# Binder swaps on an HNH endonuclease, one variant at a time

The target was an HNH endonuclease from Chloroflexota, possibly a single domain of the full protein. Enzymes of this family cut nucleic acids and are named for the histidine and asparagine residues of their shared motif. All structures and binding outcomes below were computed; nothing was measured in a laboratory.

Target sequence: MKFKLIRPTLETPFHIDWAWFDRNHLNAESFVRGQLCYSCHQRFEKGLAVEEVDHIDPETGEVIRMDSLRESILAHCQMQPDYLAPDVPVMQAILRVFLANNNQPLTAVGLSQRLRRSDAETLLRLLTASGVQNGVVPVKL

The site on the target was built around an edge strand, Lys2 to Ile6, with Met1 before it and Arg7 and Pro8 after it. Beside it lay Trp20, Arg23 and Asn24 on one helix, the helix end and loop from Leu127 to Val132, and the tail from Val137 to Leu141. The surface mixed oily patches (Phe3, Leu5, Val137, Pro138) with positive charges (Lys2, Lys4, Arg7, Arg23, Lys140).

The binder was a minibinder of 81 residues.

Starting binder sequence: SPFRKLIEENVMFILVIESDDFYEWINSQRNADDSNSNPVIIDIEDNGVETSEDYLMSPDELEQYLLDVFDEFGLDPSELQ

A model of the two together, with the target as the first chain:
Amino acid sequence: MKFKLIRPTLETPFHIDWAWFDRNHLNAESFVRGQLCYSCHQRFEKGLAVEEVDHIDPETGEVIRMDSLRESILAHCQMQPDYLAPDVPVMQAILRVFLANNNQPLTAVGLSQRLRRSDAETLLRLLTASGVQNGVVPVKL
Amino acid sequence: SPFRKLIEENVMFILVIESDDFYEWINSQRNADDSNSNPVIIDIEDNGVETSEDYLMSPDELEQYLLDVFDEFGLDPSELQ
């Protein structure tokens, strides 16, 4: 019987672990709702329902069921020029990057390339320095 | 214990235990809907944060948890480096 101790590196992919929110008694929907662009936020305030919808991948045509909040981010919010603007707090911007790419794993290098605000080593330190933030954890090995 | 040094560094680490018995044990400790499996990701945070019924552990609680896991599966903590 063996064990390994692994410390995250620049090659470690991260993602959002949605179960982290439940374990910490946090409402994941509220976190996602906070990442809507202004116009989409207004739509949900005016009564657009949070429900399961079809999302059509524009490159493959594949149909994926997801909630209307995440679909709005994939289909609209990520296209807005201010979505990842420098005045967005960095941990919030990281969350937005993952939401915009449908939670596909990214290393600190991949995050740095998308954010264009901090080098990868700085992002890695932010992700690992004090514990799990916004459910962003290394991908399970 | 060897875990104390890791915990005091206050840096995230991933502990992977390569055992079918451990996978079965950890899944029995977790809700099937949780879908979390091995490996265990240990969140190490500043002691100044008040915890609720959530899964954040104090340094002493985390150390004891890791010692208990190693004892349950017959692992030797001195093999940590």

In its modelled complex, the binder's first strand ran along the target's edge strand. Backbone hydrogen bonds joined binder Ile14 to target Ile6, Val16 to Lys4, and Glu18 to Lys2. Binder Phe13 sat against target Leu5, while Leu15 and Phe70 covered target Phe3. Binder Glu9 formed a salt bridge with target Arg7. This design was the first incumbent, the running best against which each variant was judged.

## Serine 28 to valine and serine 37 to glutamate

Following serine 28 to valine and serine 37 to glutamate, predicted binding to the target was enhanced, and the variant became the incumbent. Ser28, in the second strand, and Ser37, in a loop, had no lasting contact with the target, and neither did their replacements. Instead, the whole pose moved. Binder Asn10 gained a hydrogen bond to target Arg7, and Val11 settled against Thr128 and Gly131. In exchange, the Glu9 salt bridge with Arg7, the Met12 backbone bond with Thr128 and the Ile14 contact with Pro138 were lost. This trade does not clearly explain the gain, and the two swaps cannot be separated.

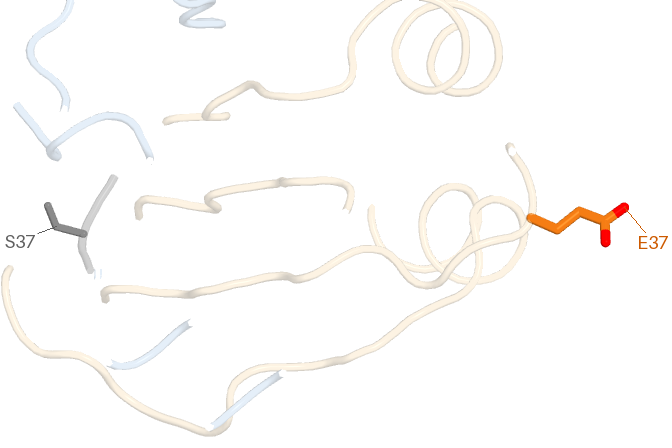
Close-up of serine 37 to glutamate, with the old side chain gray and the new one orange; the old binder is laid onto the new pose, and no target residue (blue) is close enough to be drawn. Here and below, any dashes link polar atoms that lie close in one sampled model; the description keeps to bonds found in a majority of the models.

## Leucine 15 to arginine and alanine 32 to isoleucine

It would seem that leucine 15 to arginine with alanine 32 to isoleucine left predicted affinity for the target far lower, so the incumbent stayed. Leu15, in the first strand, had covered target Phe3. Ala32, in a loop, had nestled against Ser130, Gly131 and Gln133 and shared a backbone hydrogen bond with Val132. For the variant, the model could not settle on a reliable complex, so its new contacts cannot be read. Arginine's charge probably suited the oily spot beside Phe3 poorly, though the bulkier residue at 32 may share the blame.

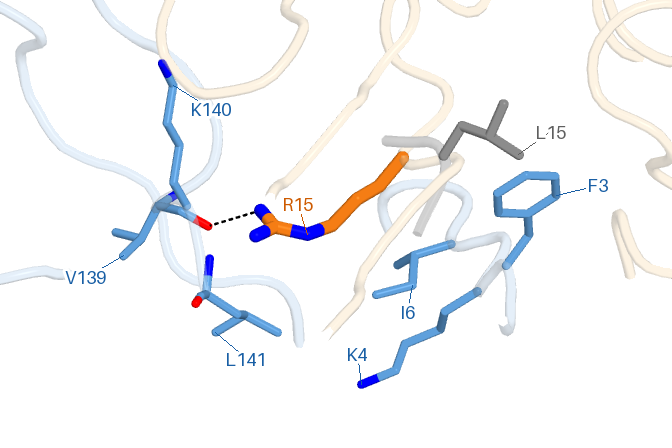
Close-up of leucine 15 to arginine near target Phe3, Lys4, Ile6, Val139, Lys140 and Leu141.

## Tyrosine 23 to leucine and asparagine 31 to arginine

With tyrosine 23 to leucine and asparagine 31 to arginine, the complex was predicted to form less readily, and the incumbent was kept. Tyr23, in the second strand, had no lasting contact before or after. Asn31, in a loop, had made hydrogen bonds to target Trp20 and Asn24. Arg31 only grazed Asn24, Gly131 and Val132. Losing those hydrogen bonds is a plausible reason for the decline, although the swap at 23 was not tested alone.

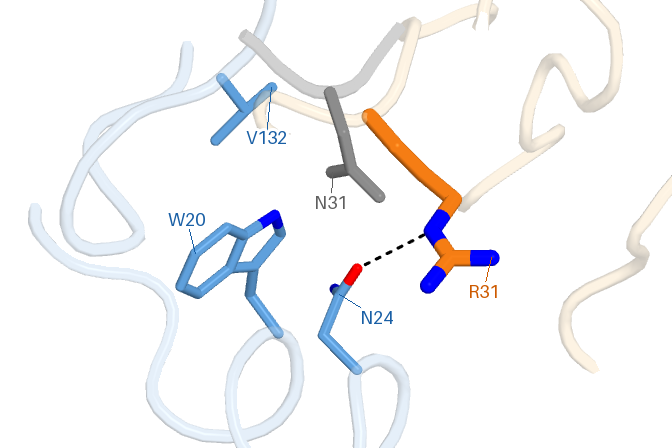
Close-up of asparagine 31 to arginine, with target Trp20, Asn24 and Val132.

## Leucine 15 to methionine and glutamine 29 to methionine

Tried leucine 15 to methionine and glutamine 29 to methionine; binding to the target held about steady, per model, and the incumbent was retained. Met15 still covered target Phe3, as Leu15 had. In the loop, Gln29 had rested on Val132 and Val137, whereas Met29 kept only Val137. Methionine is oily and similar in size to leucine, which may be why position 15 accepted it.

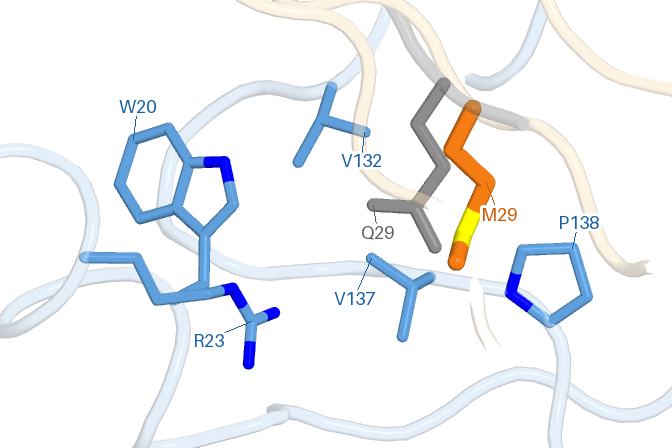
Close-up of glutamine 29 to methionine, with target Trp20, Arg23, Val132, Val137 and Pro138.

## Valine 11 to alanine and phenylalanine 13 to arginine

Following valine 11 to alanine and phenylalanine 13 to arginine, predicted binding to the target was greatly reduced, and the incumbent stood. Val11, in a loop, had touched Thr128, Ala129, Ser130 and Gly131; the smaller Ala11 reached only Gly131. Phe13, in the first strand, had lain on target Leu5, but Arg13 ended up against target Arg7. The Asn10 hydrogen bond to Arg7 also vanished. Repulsion between two positive charges likely contributed, alongside the contacts lost at 11.

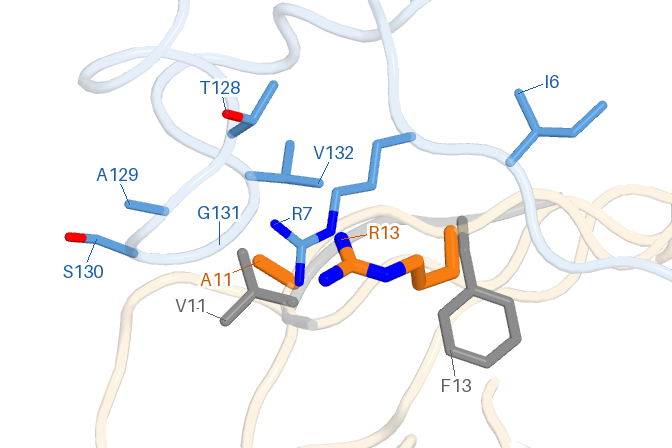
Close-up of valine 11 to alanine and phenylalanine 13 to arginine, with target Ile6, Arg7 and the stretch from Thr128 to Val132.

## Phenylalanine 13 to methionine and leucine 80 to phenylalanine

It would seem that phenylalanine 13 to methionine with leucine 80 to phenylalanine left predicted affinity for the target lower; the incumbent remained. Yet both new residues kept their partners: Met13 lay on target Leu5, and Phe80, in the C-terminal loop, lay on target Phe3. Elsewhere, Asn31 gained contact with Trp20 and Leu75 lost contact with Lys2. These small changes do not account for the result.

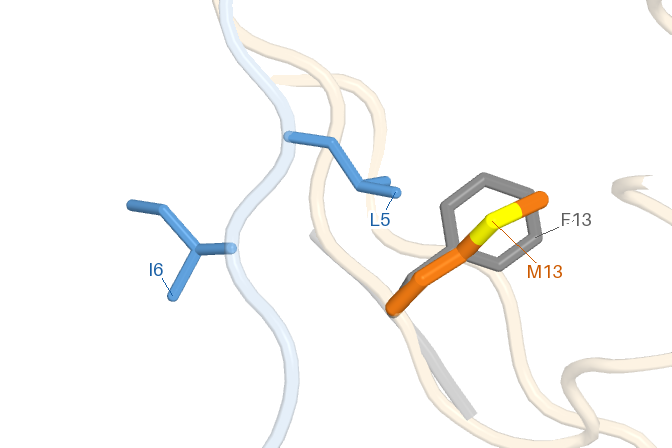
Close-up of phenylalanine 13 to methionine, with target Leu5 and Ile6.

## Asparagine 10 to leucine and alanine 32 to proline

With asparagine 10 to leucine and alanine 32 to proline, the complex was predicted to form less readily, and the incumbent was not replaced. Asn10, in a loop, had held target Arg7 with a hydrogen bond; Leu10 merely lay against it. Ala32 had packed on Ser130, Gly131 and Gln133 and bonded through its backbone to Val132. Pro32 only grazed Trp20, Asn24 and Val132. The backbone bond between Arg30 and Val132 was lost too, as were the contacts of Met12 with Val132 and Gln29 with Val137. A new hydrogen bond from the backbone of Gln81 to Arg7 evidently did not compensate. The broad loss of hydrogen bonds fits the decline, but the swaps' shares are unknown.

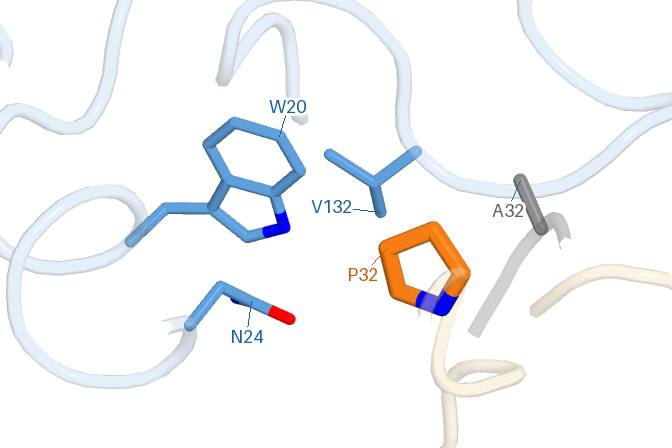
Close-up of alanine 32 to proline, with the old binder laid onto the new pose and target Trp20, Asn24 and Val132 shown.

## Asparagine 31 to serine and glutamate 79 to isoleucine

Tried asparagine 31 to serine and glutamate 79 to isoleucine; binding to the target dropped, per model, and the incumbent held its place. Ser31 lost the hydrogen bonds to Trp20 and Asn24 and only skimmed Asn24, Ser130, Gly131 and Val132. At 79, in the C-terminal loop, both the old and new residues rested on target Phe3. Leu15 also gained contact with Leu5. Serine is polar but shorter than asparagine, which may be why the hydrogen bonds were not kept.

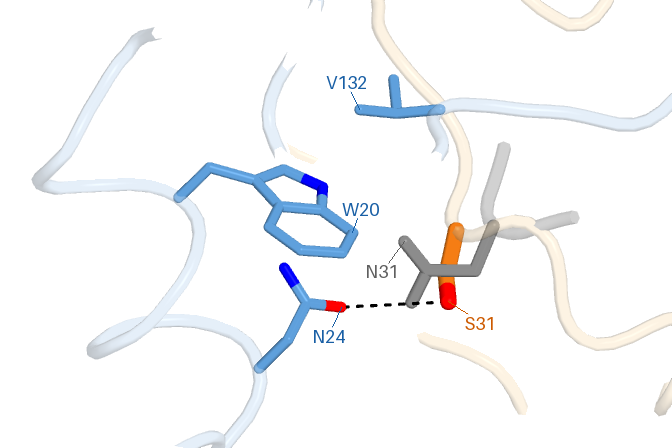
Close-up of asparagine 31 to serine, with target Trp20, Asn24 and Val132.

## Valine 11 to lysine and leucine 75 to isoleucine

Following valine 11 to lysine and leucine 75 to isoleucine, predicted binding to the target was enhanced, and the variant became the new incumbent. Lys11 touched only Ser130 and Gly131, having given up Val11's contacts with Thr128 and Ala129. Ile75, in the C-terminal loop, kept target Met1 and Phe3 but released Lys2. Val16 also lost its contact with Lys4. Contacts were lost on balance, so they do not explain the improvement, and neither swap can be credited alone.

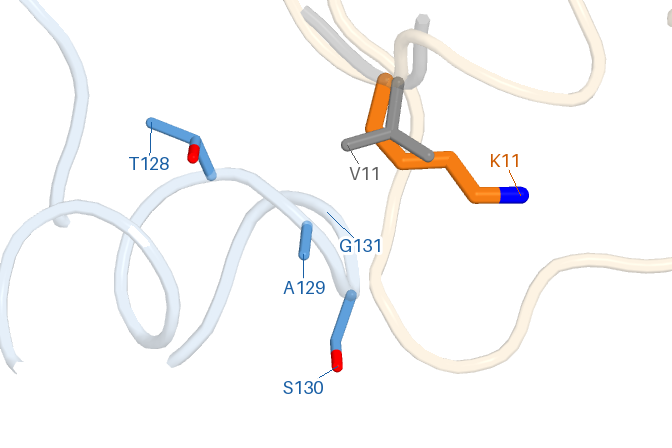
Close-up of valine 11 to lysine, with target Thr128, Ala129, Ser130 and Gly131.

## Methionine 12 to alanine and phenylalanine 73 to leucine

It would seem that methionine 12 to alanine with phenylalanine 73 to leucine left predicted affinity for the target far lower, so the incumbent stayed. Met12, at the loop leading into the first strand, had touched Pro8, Thr128, Gly131, Val132 and Pro138. Phe73, in the second helix, had covered target Met1. The model gave no dependable placement for the variant. Alanine is too small to replace methionine's wide oily contact, a likely cause, though the swap at 73 may have added to it.

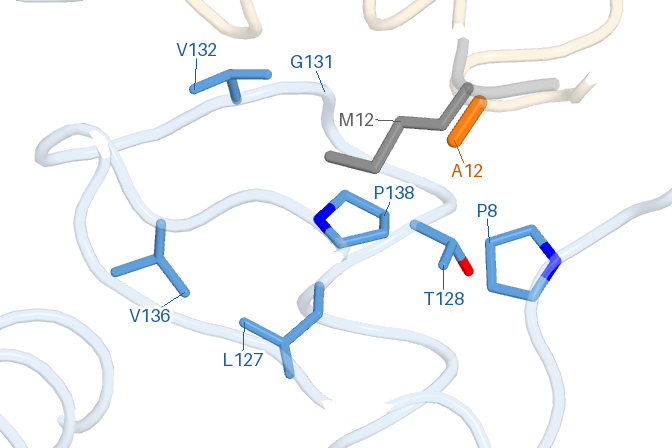
Close-up of methionine 12 to alanine, with target Pro8, Leu127, Thr128, Gly131, Val132, Val136 and Pro138.

## Isoleucine 17 to valine and glutamate 79 to asparagine

With isoleucine 17 to valine and glutamate 79 to asparagine, the complex was predicted to form much less readily, and the incumbent was kept. At 17, in the first strand, both residues only brushed Met1, Lys2 and Phe3. At 79, both rested on Phe3. The pose moved, bringing salt bridges from Glu9 to Arg7 and from Glu45 to Lys140, while Asn10 let go of Arg7 and Lys11 left Ser130 and Gly131. The contacts do not explain so large a drop.

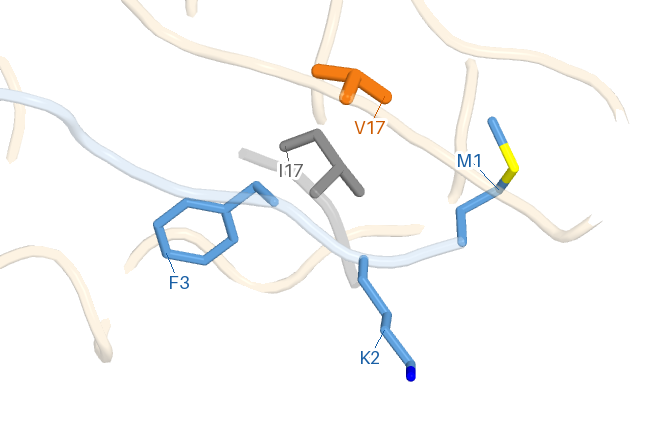
Close-up of isoleucine 17 to valine, with target Met1, Lys2 and Phe3.

## Leucine 6 to isoleucine and asparagine 38 to threonine

Tried leucine 6 to isoleucine and asparagine 38 to threonine; binding to the target rose, per model, and the variant became the incumbent. Leu6, in the first helix, had touched target Leu5; Ile6 touched both Leu5 and Arg7. Position 38, in the third strand, had no lasting contact either way. In the shifted pose, Glu9 regained its salt bridge with Arg7, Ile14 met Pro138 and Val16 met Leu141, while the Asn10 and Lys11 contacts disappeared. The added oily contacts may have helped, but the two swaps remain unseparated.

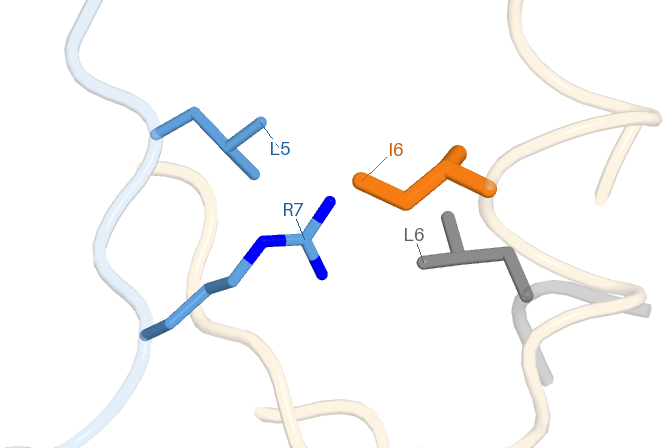
Close-up of leucine 6 to isoleucine, with target Leu5 and Arg7.

## Tryptophan 25 to tyrosine and aspartate 54 to threonine

Following tryptophan 25 to tyrosine and aspartate 54 to threonine, predicted binding to the target was reduced, and the incumbent stood. Trp25, in the second strand, had covered Pro138 and Lys140; Tyr25 had no lasting contact. Asp54, in the fourth strand, had paired with Arg23 in a salt bridge and hydrogen-bonded to Asn24, whereas Thr54 barely met Arg23. The pose also shifted back, losing the Glu9 salt bridge and the Ile14 and Val16 contacts just described, and restoring those of Asn10 and Lys11. Threonine has no charge to pair with Arg23, one likely part of the decline.

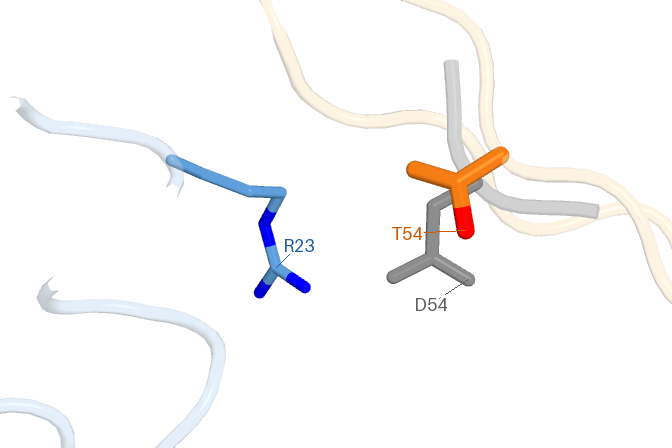
Close-up of aspartate 54 to threonine, with the old binder laid onto the new pose and target Arg23 shown.

## Isoleucine 6 to leucine and phenylalanine 13 to valine

It would seem that isoleucine 6 to leucine with phenylalanine 13 to valine left predicted affinity for the target about where it was, and the incumbent was retained. Leu6 only grazed Arg7, while Val13 still lay on Leu5. The side chain of Gln29 gained a hydrogen bond to the backbone of Val132, and Val16 lost Leu141. Both positions stayed oily, which may be why little changed. The result also leaves it open how much isoleucine 6 contributed to the earlier gain.

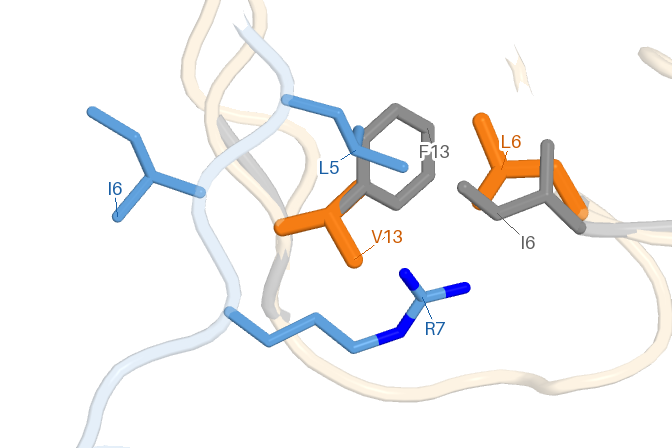
Close-up of phenylalanine 13 to valine and isoleucine 6 to leucine, with target Leu5, Ile6 and Arg7.

## Isoleucine 6 to glycine and serine 52 to alanine

With isoleucine 6 to glycine and serine 52 to alanine, the complex was predicted to form far less readily, and the incumbent stayed. Gly6 lost Leu5 and Arg7 entirely. Ser52, in the fourth strand, had hydrogen-bonded to Arg23; Ala52 made no lasting contact. The pose shifted, again costing the Glu9 salt bridge and the Ile14 and Val16 contacts, while Lys11 returned to Ser130 and Gly131 and Met12 met Val132. Glycine has no side chain to offer the oily patch, and alanine cannot hydrogen-bond through its own, so both swaps may have hurt.

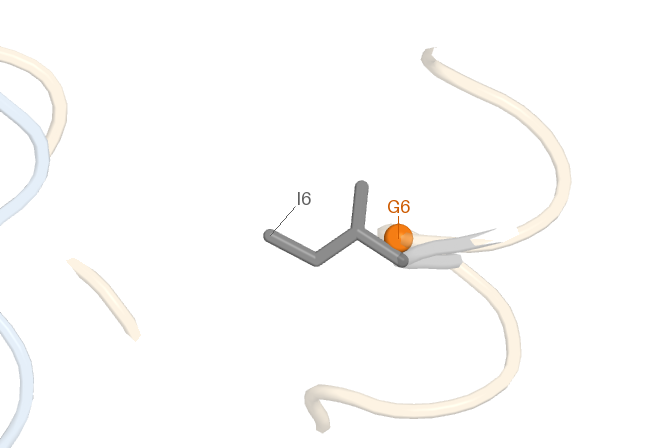
Close-up of isoleucine 6 to glycine, with the old binder laid onto the new pose and no target residue close enough to be drawn.

## Alanine 32 to lysine and phenylalanine 70 to tyrosine

Tried alanine 32 to lysine and phenylalanine 70 to tyrosine; binding to the target dropped, per model, and the incumbent was kept. Ala32 had sat on Ser130, which Lys32 only skimmed. Phe70, in the second helix, had covered target Phe3, but Tyr70 had no lasting contact. Val16 also lost Leu141. Tyrosine's added hydroxyl makes it more polar, which may have suited the oily surface of Phe3 less well.

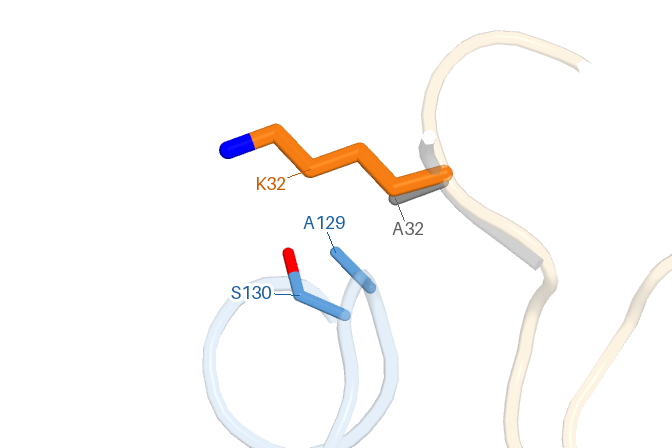
Close-up of alanine 32 to lysine, with target Ala129 and Ser130.

## The best design

The overall best was the variant that introduced isoleucine 6 and threonine 38. It also carried valine 28, glutamate 37, lysine 11 and isoleucine 75, and its predicted binding was far better than the starting design's.

Final binder sequence: SPFRKIIEENKMFILVIESDDFYEWINVQRNADDSNETPVIIDIEDNGVETSEDYLMSPDELEQYLLDVFDEFGIDPSELQ

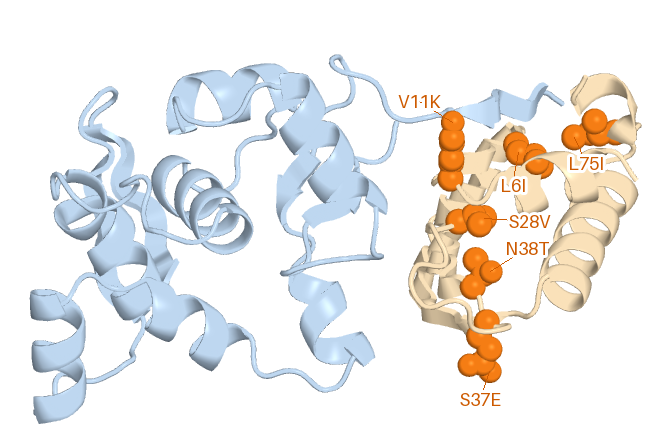
The whole final complex, with the target pale blue, the binder pale orange, and the side chains that differ from the start as orange spheres.

## What this target wants from a binder

The predictions favor a first strand that pairs with the target's edge strand and presents oily side chains. Position 15 accepted leucine or methionine, and position 13 kept touching Leu5 as phenylalanine, methionine or valine, though the methionine variant declined. Arginine at either position came with a large predicted loss. Position 6 appears to need an oily side chain: isoleucine and leucine both served, while the glycine variant fared badly. A large residue such as methionine at 12, and phenylalanine at 70 and 73, also look worth keeping, though each was tested only alongside another swap.

Around the target's positive charges, the predictions favor acidic or hydrogen-bonding partners: aspartate 54 and serine 52 for Arg23, aspartate 43 for Lys140, and glutamate 9 for Arg7. The Glu9 salt bridge was not enough by itself, since it also appeared in a variant that did much worse. Tryptophan 25 covered Pro138 and Lys140, and its tyrosine variant lost that contact.

In the loops, small alanine at 32 seems preferable, because isoleucine, proline and lysine all appeared in weaker variants. Asparagine at 31 also looks worth keeping until a swap there is tested alone, even though its hydrogen bonds are not part of the final modelled interface. Glutamate 79 calls for similar caution: both variants that replaced it declined, without a clear reason in the contacts. Finally, some of the predicted gains came with swaps that never touched the target, so residues away from the interface deserve attention too.